The surface this nanobody covers is built mostly from β-strands and loops, mixing hydrophobic patches with arginines and acidic side chains. It belongs to a bacterial DUF1579 domain-containing protein. All structures and binding effects described here are computed, not measured.

Target sequence: MTTDFIGRPHDFDFLVGRWHIANRRLRERHVGCTEWIHFDATTQAFSHLGGLVSVDDNVFTDLGAGGLSFRTLDVAARRWNIYWVSSRDGKLSAPVSGGWNGDRGEFLGTDEDGGRTVRARFLWERLGPDRARWSQDFATIGQDGAPDGPWETNWVMDFSRLAG

Starting nanobody: DVQLVESGGGLVQPGGSLRLSCAYSGSTSGIDAMDWYRQAPGKERELVAGILFNRYGYADSTNYADSVKGRFTISRDSAKNTVYLQMNSLKPEDTAVYYCNALEFDGRFTDNYWGQGTQVTVSS

Structure prediction before any mutation:
């Protein structure tokens, strides 16, 4: 199923430019929470190396924080790897990896949270030239690495292109 | 780790005022938001007020449940590591255990820390 999501050069060129991002993050994870924290961000995104590298530089004004996301295409594997660096500590995240099927992108990984292992999923949607959505889902996993709970969305970014 | 200690609960007459305090300690530099929740007997815990910390030193953002808007004010004193809930014009329906919560956005994760709760009773 994930083999239907293929990485190609220029897949992230839609992001080039400036964007306003309406963020929401779930207040509590894995307890059926329906309460969200909302905050705004802006970003500037670029494409490099003939469409093999995409970078965006995020400013979360309401939090007084920032983050840099970049993704690189493994051309032979036809897979993107997506990385995050937070202004809090400068640490490079483990990647999530995947690609696109039409205007939908799916990227999967595994992460550690205080001794607890989770599956991570990024979903991207290209919603026309001036709109996009990104979301992050977590699922708890068993000791064999398979998901043992449902995906729960805990962060959504709604992108609106800025002029100029 | 973050530790939260609530205080200021008690018995108050309708129309009265009460101020709750939530002192936070430990690894507090990572806190992004603090919230007050309440839970009345037989009801689900509900968000009452929240405050989003601004690390650039600009004004913090606040939000309130409709049922308390105009009557309750959340604030913080960063020098004292304390968040307050000023509750005015109290009504019997405000009777509940009030809980303080701190949130940290640790990279892509959200961590929560809870206080023990403090009882507020509004009764004649």
């Amino acid at each position: 199923m994930t083999t239907d999501f293929i990485g190609r050069p220029h897949d992230f060129d839609f992001l080039v430019g400036r964007w306003h991002i309406a963020n929401r993050r779930l207040r509590e994870r894995h307890v059926g929470c329906t309460e969200w924290i909302h905050f705004d961000a802006t970003t500037q995104a670029f494409s490099h190396l003939g469409g093999l590298v995409s970078v965006d530089d995020n400013v979360f004004t309401d939090l007084g924080a920032g983050g840099l996301s970049f993704r690189t295409l493994d051309v032979a594997a036809r897979r993107w790897n997506i990385y995050w660096v937070s202004s809090r500590d400068g640490k490079l995240s483990a990647p999530v990896s995947g690609g696109w099927n039409g205007d939908r992108g799916e990227f999967l990984g595994t992460d550690e949270d205080g001794g607890r292992t989770v599956r991570a999923r990024f979903l991207w949607e290209r919603l026309g030239p001036d709109r996009a959505r990104w979301s992050q889902d977590f699922a708890t996993i068993g000791q064999d690495g398979a998901p043992d709970g449902p995906w729960e969305t805990n962060w959504v970014m709604d992108f609106s292109r800025l002029a100029g | 780790d973050v530790q939260l200690v609530e205080s200021g609960g008690g018995l108050v007459q309708p129309g009265g005022s009460l101020r709750l305090s939530c002192a936070y300690s430990g690894s507090t530099s990572g806190i992004d938001a603090m919230d007050w929740y309440r839970q009345a007997p037989g009801k689900e815990r509900e968000l009452v007020a929240g405050i989003l910390f601004n690390r650039y030193g600009y004004a913090d953002s606040t939000n309130y449940a409709d049922s308390v808007k105009g009557r309750f004010t959340i604030s913080r004193d960063s020098a004292k590591n304390t968040v307050y809930l000023q509750m005015n014009s109290l009504k019997p329906e405000d009777t509940a255990v009030y809980y303080c919560n701190a949130l940290e956005f640790d990279g892509r994760f959200t961590d929560n820390y809870w206080g023990q709760g403090t009882q507020v009773t509004v009764s004649s």

Residues are numbered sequentially along each chain, not by an antibody scheme. Each candidate is compared with the parent sequence, the best design up to that point.

## Candidate 1: G107→W and F109→K

Together, these CDR3 mutations are predicted to be neutral, and neither is kept. W107 trades a backbone hydrogen bond to target R25 for contact with target W84, F122 and W155. K109 keeps its own backbone bond to R25 and still touches target F138, but gives up phenylalanine's contacts with target R29, D111, E112, D113 and V118. Gains and losses may cancel.

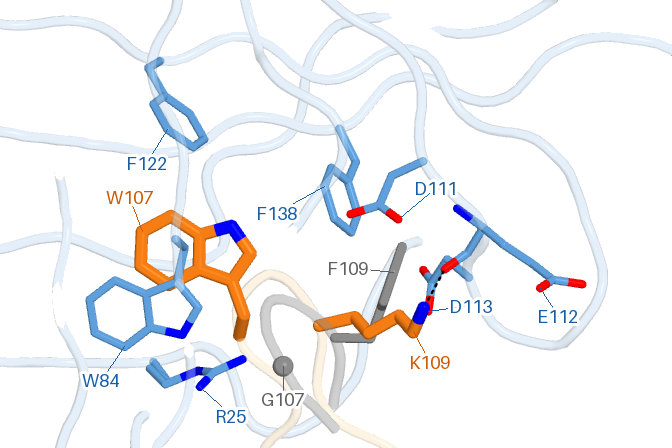
G107→W and F109→K, with old side chains gray, new ones orange and target residues, including R25, W84 and F138, blue. Each close-up shows one of several predicted models, with close polar atoms joined by dashes; the description keeps to bonds found in a majority of the models.

## Candidate 2: F109→Y

This candidate ranks worse and is dropped. Tyrosine adds only a hydroxyl, yet no reliable binding arrangement emerges. The site around target V118 and F138 may lack room for a longer ring system.

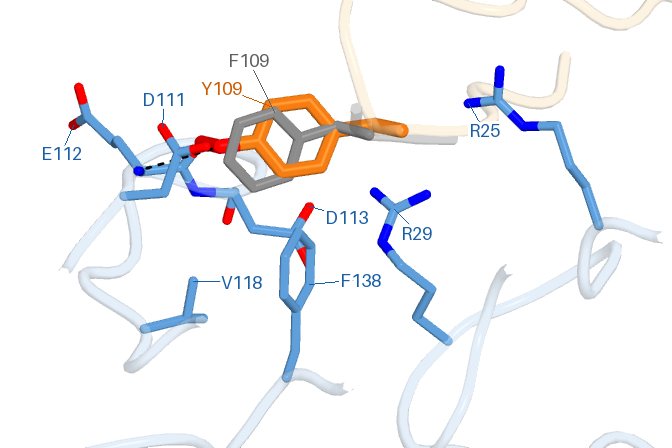
F109→Y beside target D113, V118 and F138.

## Candidate 3: Y56→T

Y56→T in CDR2 is predicted to be beneficial and enters the parent sequence. Tyrosine lies against target G64, whereas threonine rests on target D62. Binder R55 gains a backbone hydrogen bond to D62, while binder N54 exchanges its bonds to the target T61 and D62 backbone for packing against D62. Binder G30 loses its bond to target R88. The smaller residue probably lets CDR2 settle more comfortably.

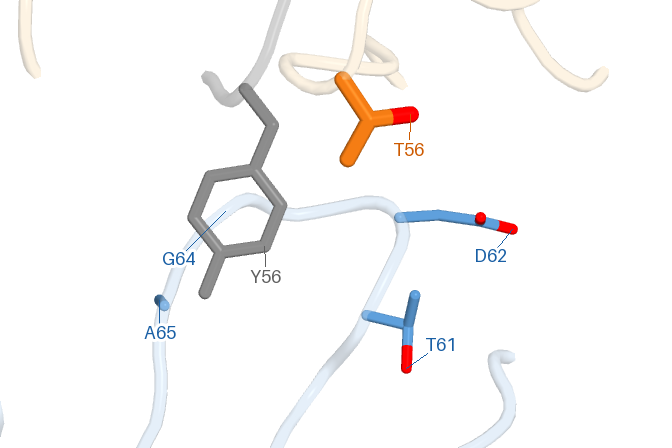
Y56→T near target T61, D62 and G64.

## Candidate 4: D32→I

This CDR1 mutation ranks far worse and is discarded. Aspartate forms a salt bridge with target R88, which isoleucine cannot replace. The modelled complex becomes uncertain, suggesting that the charge pair helps anchor the loop.

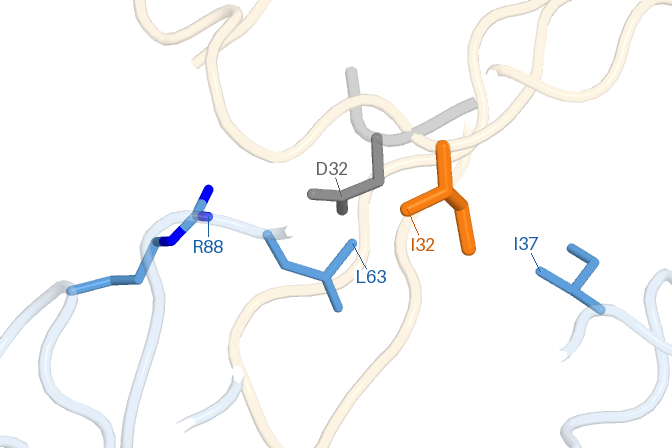
D32→I with target I37, L63 and R88.

## Candidate 5: R108→L

Leucine at this CDR3 position is predicted to be strongly deleterious, so arginine stays. R108 lies along target W84, F122, Q136 and W155, makes a backbone hydrogen bond with Q136 and pairs with target D111. Leucine has neither that reach nor that charge, which may explain why no dependable placement is found.

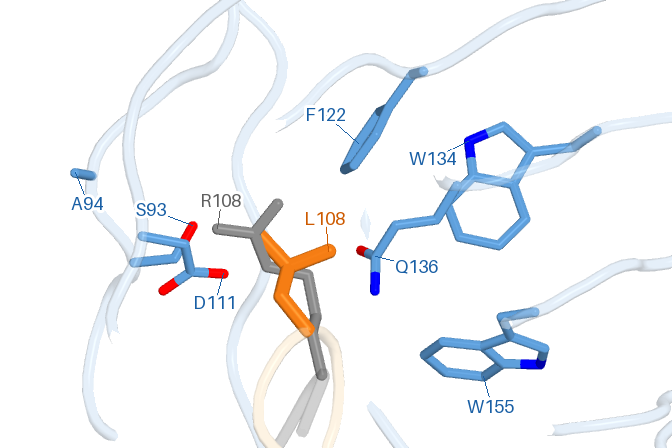
R108→L among target D111, F122, Q136 and W155.

## Candidate 6: F109→H

The predicted effect is neutral, and the parent sequence is unchanged. Histidine preserves the backbone bond to target R25 and touches target D113 and F138, while binder G30 regains its bond to target R88. Phenylalanine's wider contacts appear dispensable.

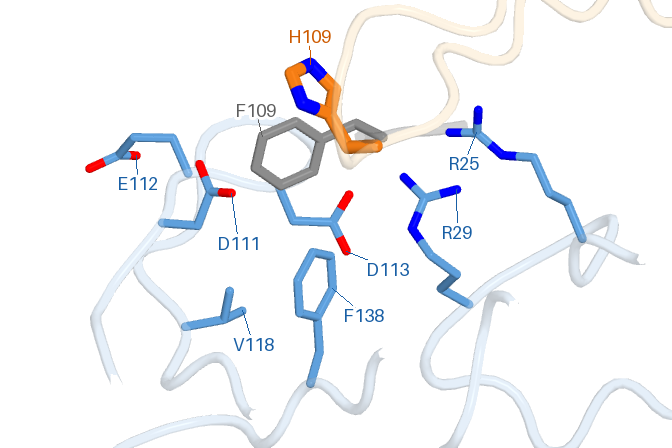
F109→H near target R25, D113 and F138.

## Candidate 7: T110→D

With aspartate at this CDR3 position, the candidate ranks far worse and is set aside. T110 makes a backbone hydrogen bond with target R29, while the mutant cannot be placed with confidence. That bond alone does not explain the result; aspartate may alter the loop's shape or repel the adjacent binder D111.

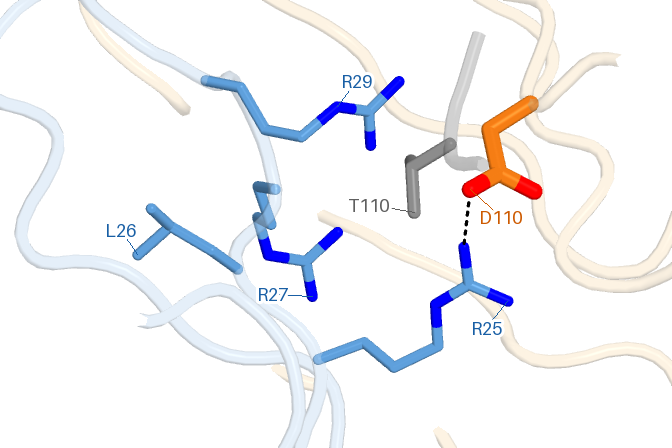
T110→D beside target R27 and R29.

## Candidate 8: R55→I

R55→I in CDR2 is predicted to be highly deleterious and is not retained. Arginine hydrogen-bonds to the backbone of target D62 and L63 and leans on L63, despite the nearby positive charge of target R88. Isoleucine removes that possible repulsion, yet gives no trustworthy complex. A short, branched side chain may fit poorly here.

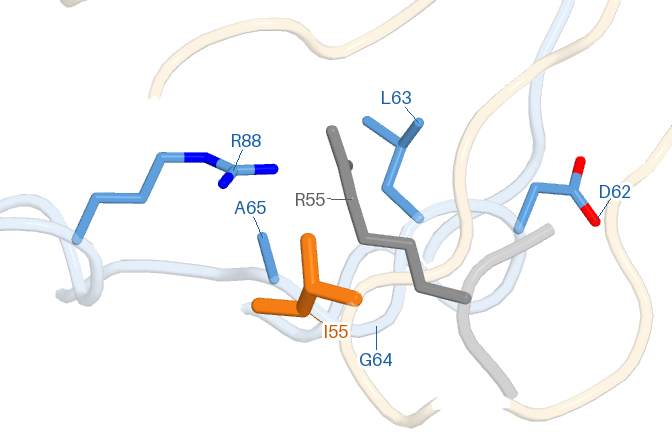
R55→I with target D62, L63 and R88.

## Candidate 9: D35→G

This CDR1 candidate ranks far below the parent sequence and is rejected. Glycine removes a salt bridge to target R27, and the nanobody's position becomes uncertain. Losing that charge pair is a likely cause, though added backbone flexibility could contribute.

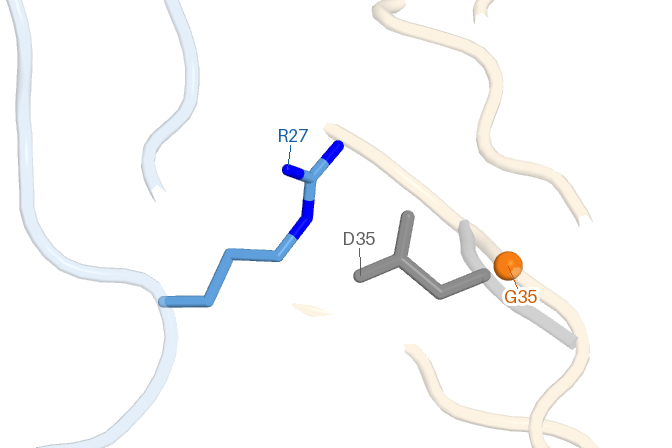
D35→G near target R27, with the variant overlaid on the earlier design's pose.

## Candidate 10: G30→L and R55→K

The pair ranks better, and both mutations join the parent sequence. In CDR1, position 30 only grazes target R88, before and after. In CDR2, lysine keeps the backbone bond to target D62 and the contact with target L63, loses arginine's hydrogen bond to L63, and remains near R88. These contacts do not explain the gain, and neither mutation can be credited alone.

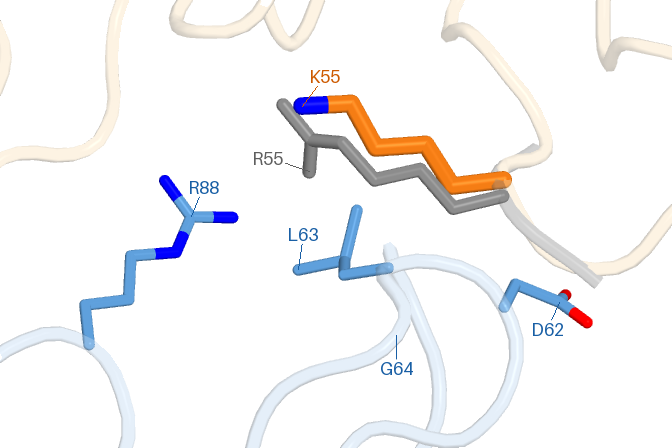
R55→K beside target D62, L63 and R88.

## Candidate 11: K55→T and T56→Y

These CDR2 mutations are predicted to be strongly deleterious together, so both are dropped. The nanobody shifts: T55 hydrogen-bonds to the backbone of target L63 and G64, Y56 returns to G64, and binder positions 54 to 56 lose their hold on target D62. Either mutation could contribute, since one undoes a favorable change and the other puts a short, branched residue at 55 again.

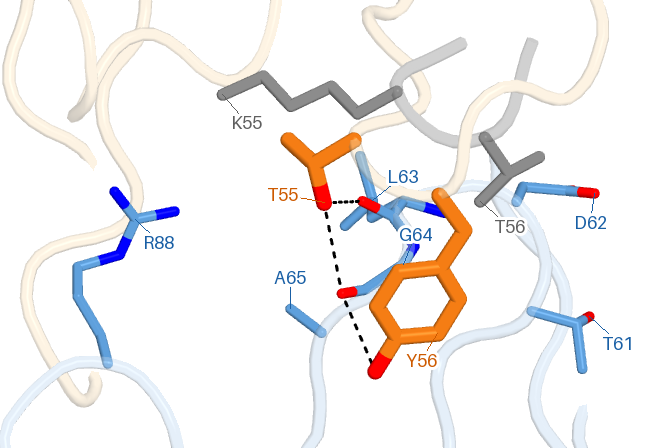
K55→T and T56→Y along target D62, L63 and G64.

## Candidate 12: F109→H and N112→H

This CDR3 combination ranks worse and is not carried forward. Binder H112 retains asparagine's hydrogen bond to the target R27 backbone. H109 adds a bond to the backbone of target E112 but touches less of its surroundings, and binder R108 swaps a bond to target Q136 for one to target A94. Because F109→H was neutral in an earlier parent sequence, N112→H or the combination is the likelier cause.

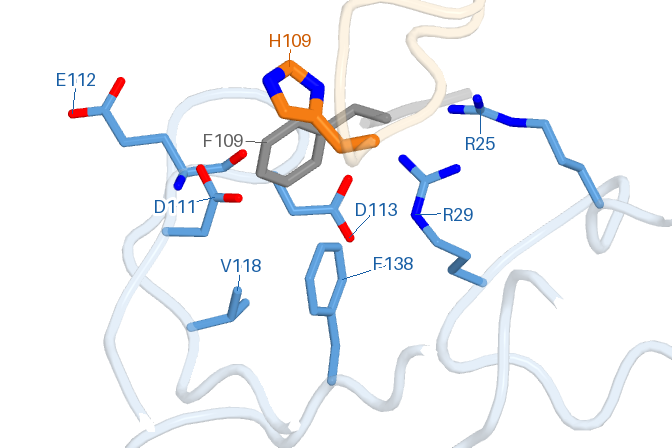
F109→H near target R25, E112 and F138.

## Candidate 13: L52→M

Although conservative, this CDR2 mutation ranks far worse, and leucine remains. L52 nestles against target I37 and L63, whereas methionine yields no convincing arrangement. Both are hydrophobic, so leucine's branched shape probably matters.

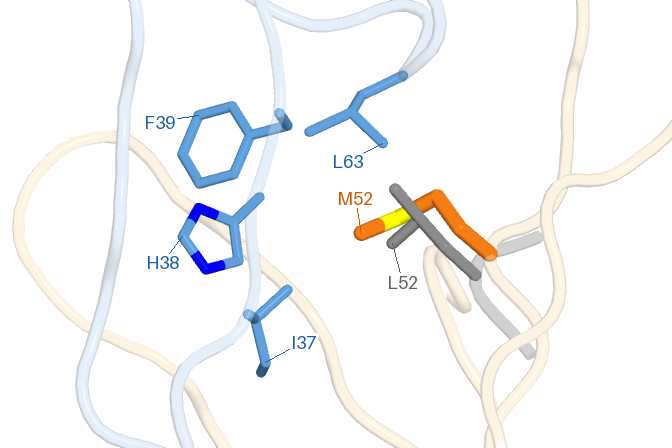
L52→M against target I37 and L63.

## Candidate 14: D35→Q

Glutamine at this CDR1 position is predicted to be very deleterious and is discarded. It can form hydrogen bonds but not aspartate's salt bridge to target R27, and the complex is again poorly defined. Taken with the glycine result, this points to a need for negative charge.

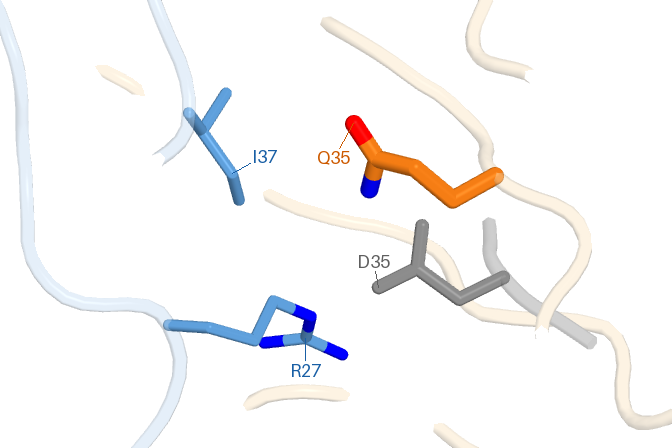
D35→Q near target R27 and I37.

## Candidate 15: F109→L

This candidate ranks about level with the parent sequence, which keeps phenylalanine. Leucine maintains the backbone bond to target R25 and contacts target R29, D113 and F138, while binder R108 loses a hydrogen bond to target Q136. An aromatic ring seems unnecessary at 109.

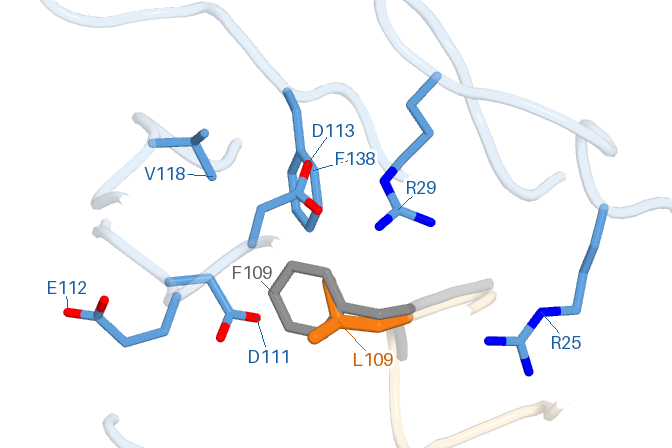
F109→L among target R29, D113 and F138.

## Candidate 16: D32→F and L103→E

The two mutations together rank far worse, and neither is adopted. In CDR1, F32 removes the salt bridge to target R88. In CDR3, E103 places a charge where leucine touches target R27 and the hydrophobic I37. No reliable complex results. Losing D32 could be enough, as it was with isoleucine, so glutamate's own effect is unknown.

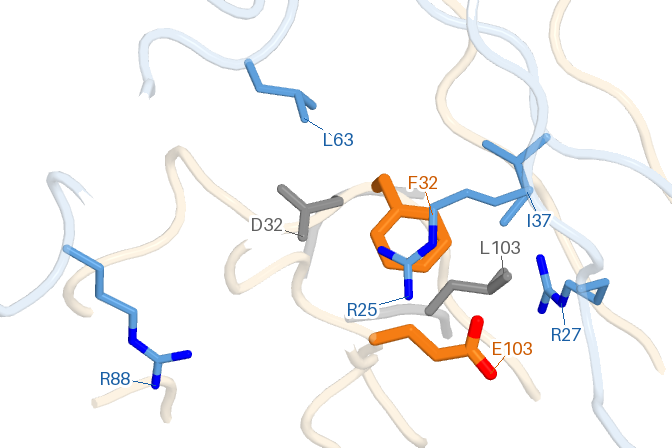
D32→F and L103→E with target R27, I37 and R88.

## Candidate 17: L103→I

Isoleucine at this CDR3 position is predicted to be beneficial and becomes part of the parent sequence. Like leucine, it contacts target R27 and I37. Binder D111 recovers a salt bridge to target R29, while binder D35 and T56 lose packing against target R27 and D62, respectively. Branching nearer the backbone may position CDR3 slightly differently.

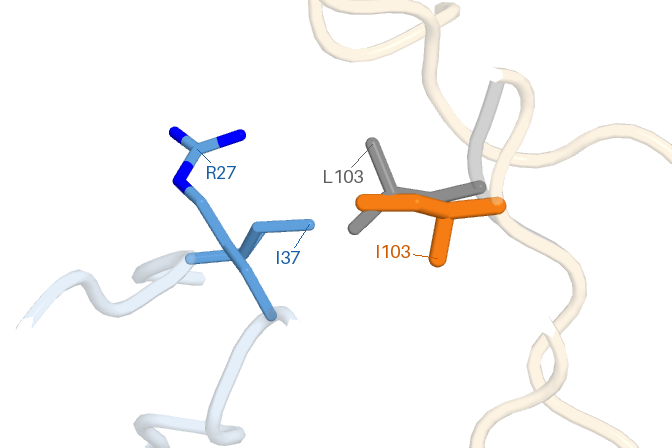
L103→I against target R27 and I37.

## Candidate 18: M34→V

M34→V in CDR1 is predicted to be neutral and is left out. Neither side chain makes steady contact with the target, consistent with a position that faces the nanobody's core.

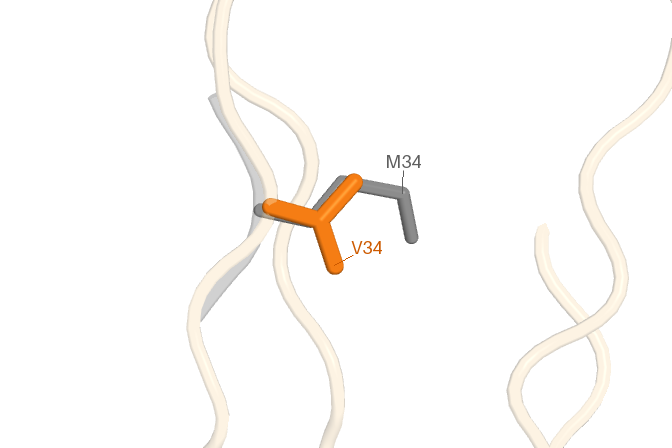
M34→V, with no target residue close enough to be drawn.

## The resulting design

The best design is candidate 17, carrying G30→L, R55→K, Y56→T and L103→I. It ranks far better than the starting nanobody, and its interface is predicted with confidence.

Final sequence: DVQLVESGGGLVQPGGSLRLSCAYSGSTSLIDAMDWYRQAPGKERELVAGILFNKTGYADSTNYADSVKGRFTISRDSAKNTVYLQMNSLKPEDTAVYYCNAIEFDGRFTDNYWGQGTQVTVSS

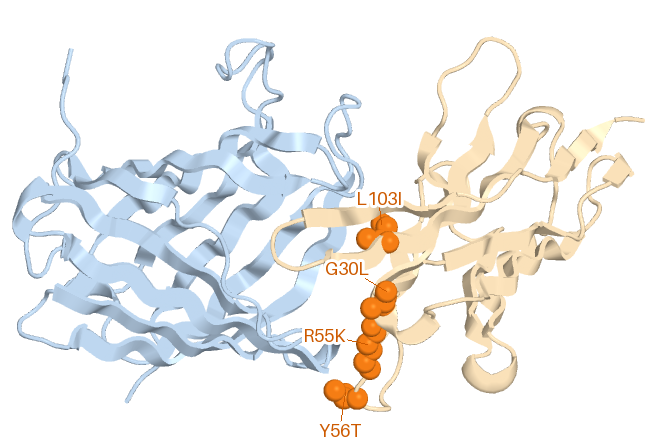
The whole final complex, with the target pale blue, the binder pale orange and side chains that differ from the start as orange spheres.

The predictions favor aspartates at binder positions 32 and 35, facing target R88 and R27, and arginine at 108, reaching past the target's aromatic residues to its D111. They also favor branched hydrophobic residues beside target I37: leucine at 52 and isoleucine at 103. Binder F105 covers the same patch, though it is never varied.

Along target D62 and L63, the preferred combination is a long, flexible basic residue at binder 55 and a small threonine at 56. Binder CDR3 also hydrogen-bonds to target R25, R27 and R29 through backbone atoms, and within that stretch threonine is favored over aspartate at 110. Position 109 is more forgiving, accepting phenylalanine, histidine or leucine, though tyrosine ranks worse.

Above all, the predictions argue against removing the charges at binder 32, 35 and 108, placing short, branched residues at 55, or assuming that any hydrophobic residue can stand in for L52.